The target is a NIPSNAP family protein from an Actinomycetes bacterium. Its binding site spans helices, strands and loops, and mixes charged side chains with aromatic ones.

Target sequence: MKTTQLRRYEIQPGAMDAFVEWFSGPLVTARTAHGFHPESAFVDSRENLFFWVVSHEGAEDEFLAAEKIYEESAERALAFESYPGTITAKQASIVRPIPV

The binder is a nanobody, numbered sequentially along its chain, and it starts as: EVQLVESGGGLVQPGGSLRLSCAASGFTRPILWMAWFRQAPGKEREFVAESLRGLKAHYGASVVGRFTMSRDDSKNTVYLQMNSLRAEDTAVYYCAAMSDIETSSGDQYWGQGTLVTVSS

In silico complex, binder last:
Amino acid sequence: MKTTQLRRYEIQPGAMDAFVEWFSGPLVTARTAHGFHPESAFVDSRENLFFWVVSHEGAEDEFLAAEKIYEESAERALAFESYPGTITAKQASIVRPIPV
Amino acid sequence: EVQLVESGGGLVQPGGSLRLSCAASGFTRPILWMAWFRQAPGKEREFVAESLRGLKAHYGASVVGRFTMSRDDSKNTVYLQMNSLRAEDTAVYYCAAMSDIETSSGDQYWGQGTLVTVSS
Repeated sequence: MKTTQLRRYEIQPGAMDAFVEWFSGPLVTARTAHGFHPESAFVDSRENLFFWVVSHEGAEDEFLAAEKIYEESAERALAFESYPGTITAKQASIVRPIPV
Repeated sequence: EVQLVESGGGLVQPGGSLRLSCAASGFTRPILWMAWFRQAPGKEREFVAESLRGLKAHYGASVVGRFTMSRDDSKNTVYLQMNSLRAEDTAVYYCAAMSDIETSSGDQYWGQGTLVTVSS
């Protein structure tokens, strides 16, 4: 059983390249160390939006509990040492993937 | 009850300086992320500065080099020092806070705003 989130970040105009570099390296490394699996990621350059889909084994409550542990972890703190400071808003939705 | 209260806005001449404050109260957990945003009439809200606890502050491109954000944890207060002010800095300045900017957890809270007018 797997829980999946669709994530949406607003990124400061002009900062998307720095954000993507940080996301793809340090952030993904920290997330993966805590059992989070990035499934896909997308950039909307015109609107300065970044979308990604992330999953974790278990039910919704287990996903949220793992995220709370991750928030407080040394791995996350290390990743954020190079955080470029570009996320200006966030949204998340629990979603069910469908075959296509 | 959670509250964020901005102060220090006012009228200032171009090239002048102002210092804004945002005092936080009613939080039962550490506030890890605090930020300043601004909104000029007829424009979308614009990111100004952020402080994520334990990290250096980050700034919007339009204000970098002129504005400095600082934090006084003993007073649960953040500051925005605004130097070399320009007419385009005229806006209502809002303080925002939440437990985290990157994960799905935490509510975002906003202050009521403080008006900064830069005019001759």

The structures and binding outcomes described here are all computed, not measured. Each step mutates the best design so far.

What does E50F do in CDR2, where the binder's glutamate rests against target G85?

Prediction: The modelled interface deteriorates sharply. Phenylalanine touches target Y83 and G85, but binder H58 loses target P84 and G85, and binder F47 shifts off target T88. The ring probably crowds its neighbors.

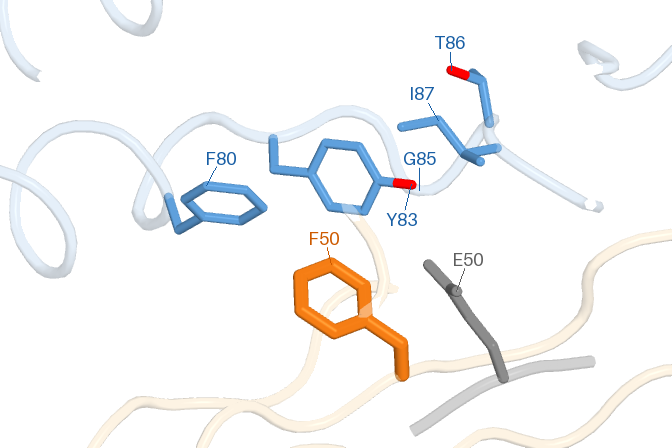
E50F near target Y83 and G85, with the old side chain gray, the new one orange and target residues blue. The close-ups each come from a single predicted structure, whose polar contacts are dashed; the discussion ignores those that don't recur across predictions.

In CDR3, binder E102 forms salt bridges with target R31 and R76 and reaches target Y9 and L27. What happens with E102D?

Prediction: The variant is predicted to bind worse. Aspartate keeps both salt bridges but loses target Y9 and L27, suggesting that length matters as well as charge.

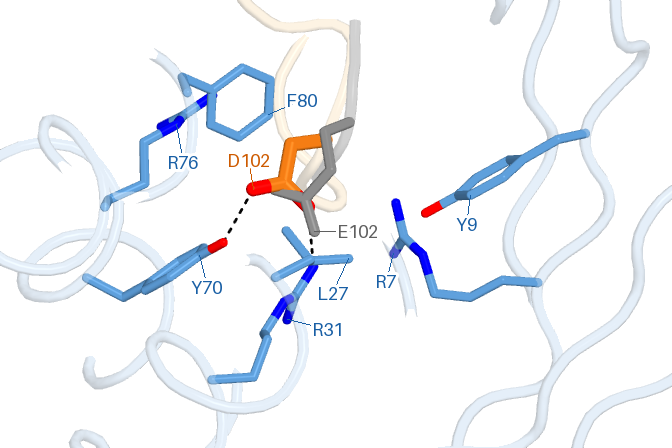
E102D among target Y9, L27, R31 and R76.

Next to that glutamate, binder T103 lies against target E67 and Y70 and hydrogen-bonds to target E71. How does E102L/T103Y fare?

Prediction: The predicted effect is strongly negative, and the binder cannot be placed reliably. Leucine cannot form salt bridges and tyrosine may be too bulky, though their effects cannot be separated.

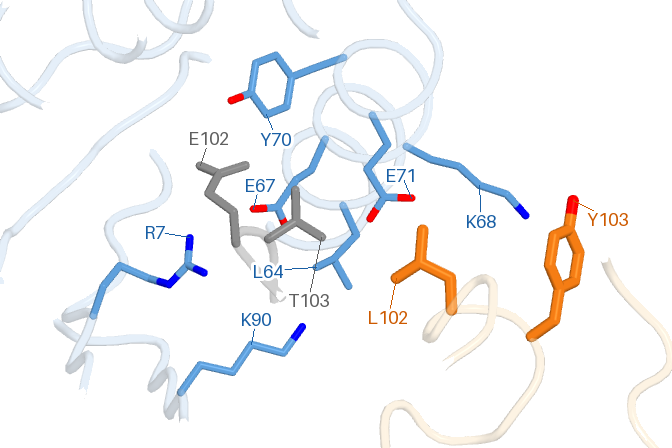
E102L/T103Y laid onto the earlier pose, near target E67, Y70 and E71.

What about H58I, where the CDR2 histidine leans on target loop residues P84 and G85?

Prediction: This mutation is predicted to impair binding. Isoleucine retains only target G85, and binder L55 loses target F80. The flat histidine ring may fit this loop better than a branched chain.

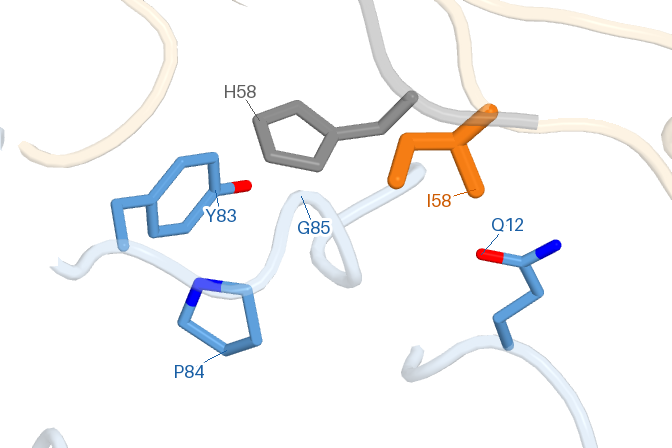
H58I beside target P84 and G85.

H58R/I101S changes the same histidine and a CDR3 isoleucine that touches target I87. What follows?

Prediction: The pair is computed to be highly unfavorable, leaving no dependable binding pose. The long, charged arginine or the loss of a hydrophobic contact could be responsible.

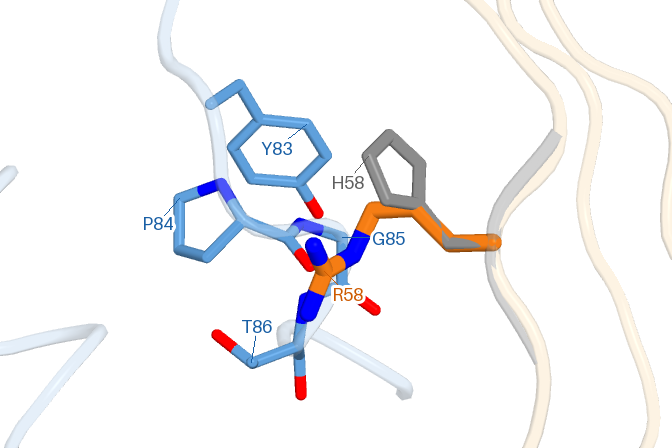
H58R laid onto the earlier pose, near target Y83, P84 and G85.

Binder Y59, in CDR2, only grazes target Q12, while binder E102 pairs with two target arginines. What does Y59F/E102G do?

Prediction: It is predicted to bind far worse, with no trustworthy placement. Losing the salt bridges is the likelier cause, but neither mutation is tested alone.

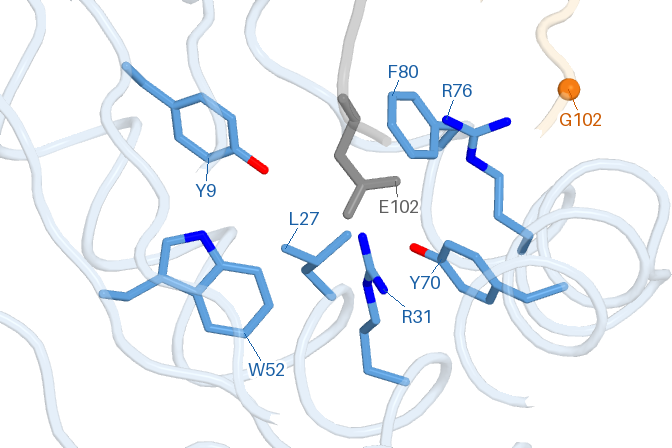
E102G laid onto the earlier pose, near target R31, Y70 and R76.

In CDR1, binder R29 sits near another positive charge, target K68. What comes of R29K?

Prediction: Predicted binding is essentially unchanged, and the mutation is not kept. Binder I101 gains contacts with target F80 and Y83, but lysine presumably preserves the same repulsion.

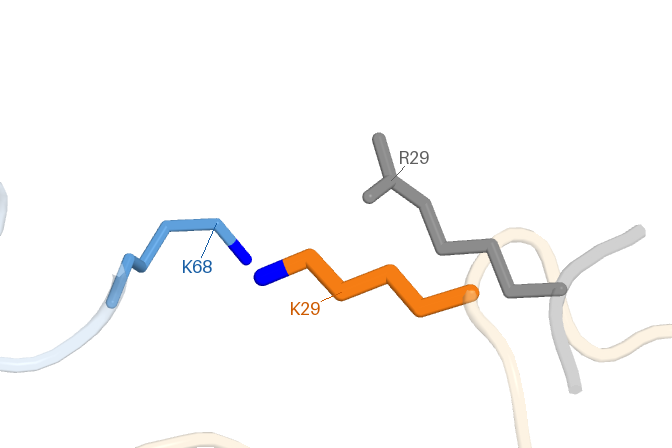
R29K beside target K68.

What if E50K reverses the binder's charge next to target G85?

Prediction: This is predicted to impair binding severely, and the pose becomes uncertain. Glutamate has no salt bridge to the target here, so its contacts do not explain such sensitivity.

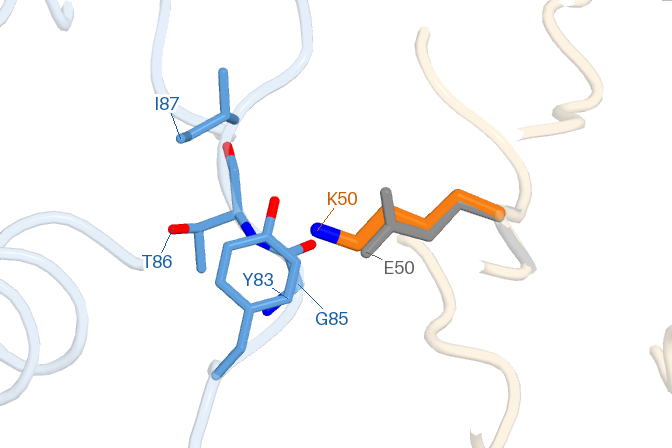
E50K laid onto the earlier pose, near target Y83 and G85.

In CDR3, binder S105 hydrogen-bonds to target E71 and, through its backbone, to target K90, while binder G106 has no steady partner. How does S105A/G106E fare?

Prediction: The modelled interface improves, making this the best design so far, and both mutations carry forward. Alanine gives up the bond to target E71 but keeps the backbone one, and glutamate hydrogen-bonds to the backbone of target A92. That new link may account for the gain, although neither mutation is isolated.

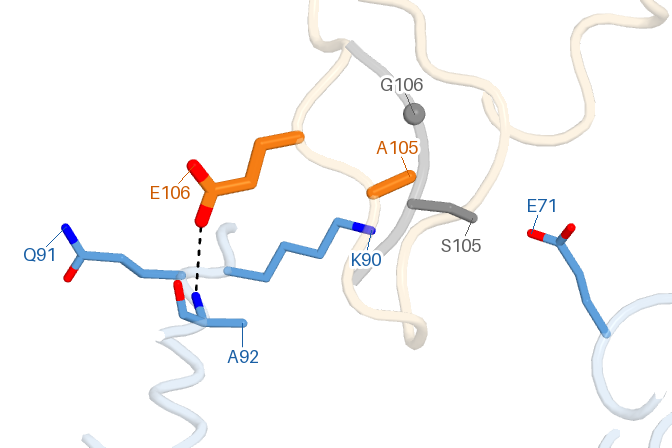
S105A/G106E with target E71, K90 and A92.

Binder S104, also in CDR3, hydrogen-bonds to target Q5 and E67. What is the effect of S104I?

Prediction: The predicted effect is strongly negative. Isoleucine trades those bonds for contact with target A92, and binder T103 loses its backbone bond to target R7. The added bulk probably displaces the loop.

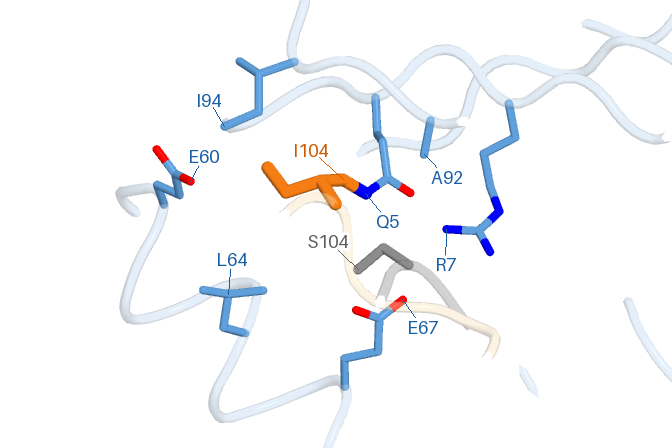
S104I near target Q5, R7, E67 and A92.

What about S104D/E106Q, which changes that serine and the binder glutamate bonded to target A92?

Prediction: This variant is predicted to bind much worse. Aspartate makes backbone bonds to target R7 and K90 instead of bonding to target Q5 and E67. Glutamine lets go of target A92 and merely brushes target K90. Repulsion between the aspartate and target E67, or the lost bonds, may be to blame.

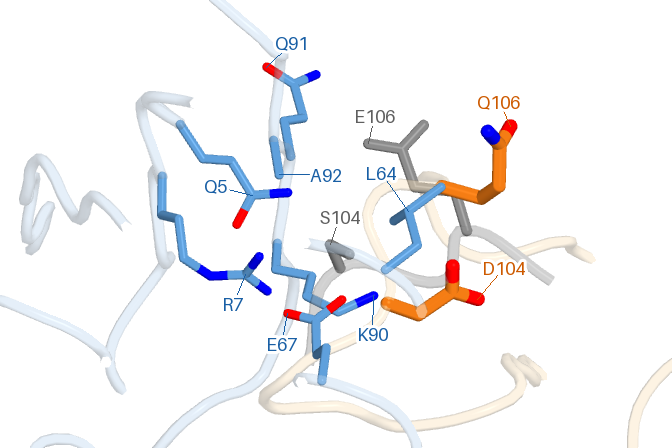
S104D/E106Q near target R7, E67, K90 and A92.

Back in CDR2, binder E50 touches target G85, and binder L52 nestles against target F80 and Y83. What does E50D/L52D do?

Prediction: The pair is computed to be very unfavorable, and no reliable complex emerges. A carboxylate probably suits the aromatic patch poorly, though shortening the glutamate may also contribute.

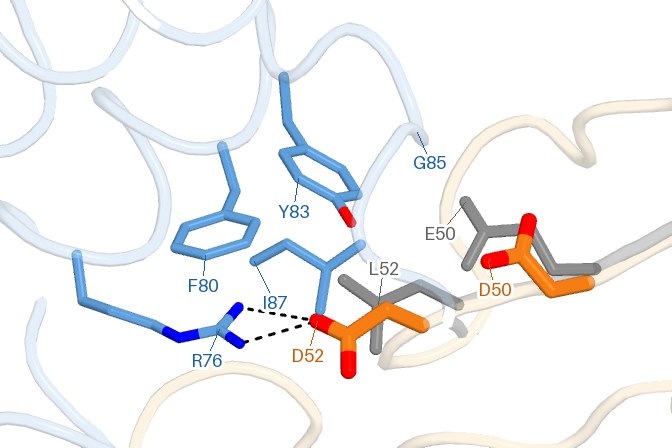
E50D/L52D near target F80, Y83 and G85.

Y59D/T103E replaces the binder tyrosine that skims target Q12 and the threonine bonded to target E71. What results?

Prediction: The modelled interface deteriorates greatly. Aspartate still hardly reaches target Q12, while the new glutamate sits near target E67 and E71, and binder E102 loses target Y9 and L27. Repulsion among the acids plausibly shifts CDR3, though Y59D may share the blame.

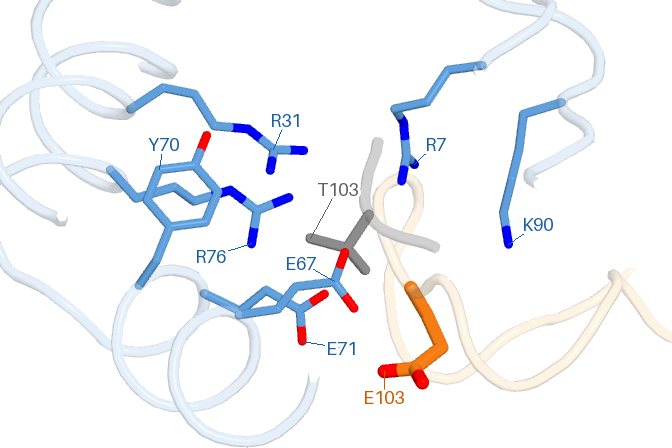
T103E near target E67, Y70 and E71.

How does E50D/T103N fare, shortening the binder's acid beside target G85 and placing an amide where threonine meets target E67, Y70 and E71?

Prediction: It is predicted to bind far worse, with no convincing pose. Either position may need a precise shape, but the pair cannot tell us which.

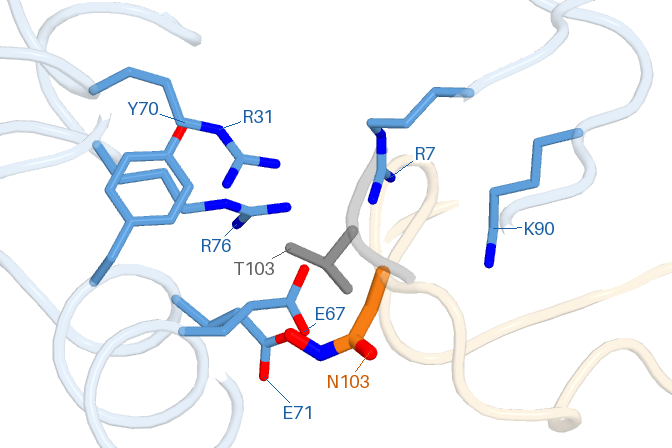
T103N near target E67, Y70 and E71.

What if S104G removes the binder hydroxyl that bonds to target Q5 and E67?

Prediction: The predicted effect is about neutral, so serine stays. Glycine makes backbone bonds to target R7 and E67, and binder D107 gains a salt bridge with target K90. Set beside the larger replacements, this suggests that small size matters more than the hydroxyl.

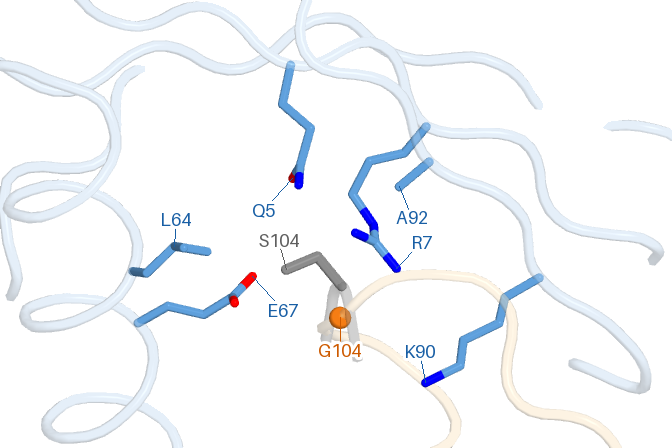
S104G near target Q5, R7 and E67.

In CDR3, binder D100 forms a salt bridge with target R76 but lies near the like charge of target E71. What does D100Y/S104R do, replacing both it and the serine bonded to target E67?

Prediction: The pair is predicted to impair binding severely, leaving the binder's position unresolved. The lost salt bridge and an oversized arginine are both plausible causes.

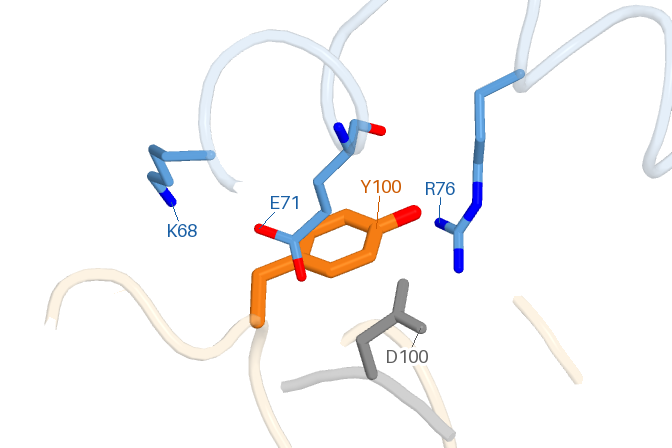
D100Y laid onto the earlier pose, near target K68, E71 and R76.

Binder L32, in CDR1, makes no lasting contact with the target. What happens with L32W?

Prediction: The mutation is predicted to improve binding and is kept. Tryptophan settles against target R76 and F80. Its broad ring likely spans a gap that leucine cannot, and suits both an arginine and an aromatic neighbor.

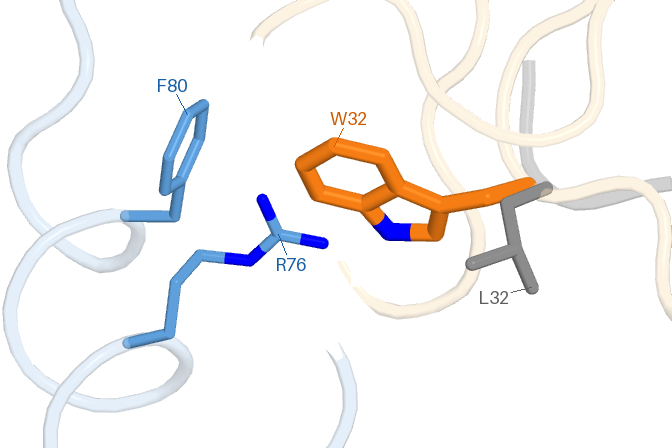
L32W with target R76 and F80.

The best design overall carries L32W/S105A/G106E and is predicted to bind better than the start, with a confidently modelled interface. Its sequence is: EVQLVESGGGLVQPGGSLRLSCAASGFTRPIWWMAWFRQAPGKEREFVAESLRGLKAHYGASVVGRFTMSRDDSKNTVYLQMNSLRAEDTAVYYCAAMSDIETSAEDQYWGQGTLVTVSS

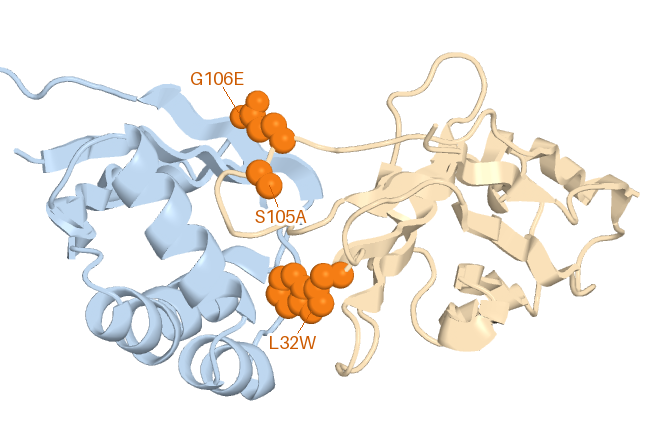
The final complex, with the target pale blue, the binder pale orange and the side chains of L32W/S105A/G106E as orange spheres.

For this target, the predictions favor a CDR3 anchored by E102, an acid long enough to reach target Y9 and L27 while pairing with target R31 and R76. Around it, they favor keeping binder D100 against target R76, threonine at 103 and a small serine or glycine at 104. Alanine at 105 with glutamate at 106 extends the interface to the backbone of target A92.

The target's F80 and Y83 appear to suit hydrophobic partners, supplied by binder W32, L52 and L55. Binder H58 fits the adjoining loop, and framework residues F37 and F47 cover target T88. Binder E50 is best left alone, although its contacts do not reveal why. The predictions argue against shortening binder E102 or adding bulk at 104. More tentatively, since the evidence comes from paired mutations, they also disfavor new acids facing target E67 and E71 or the aromatic patch.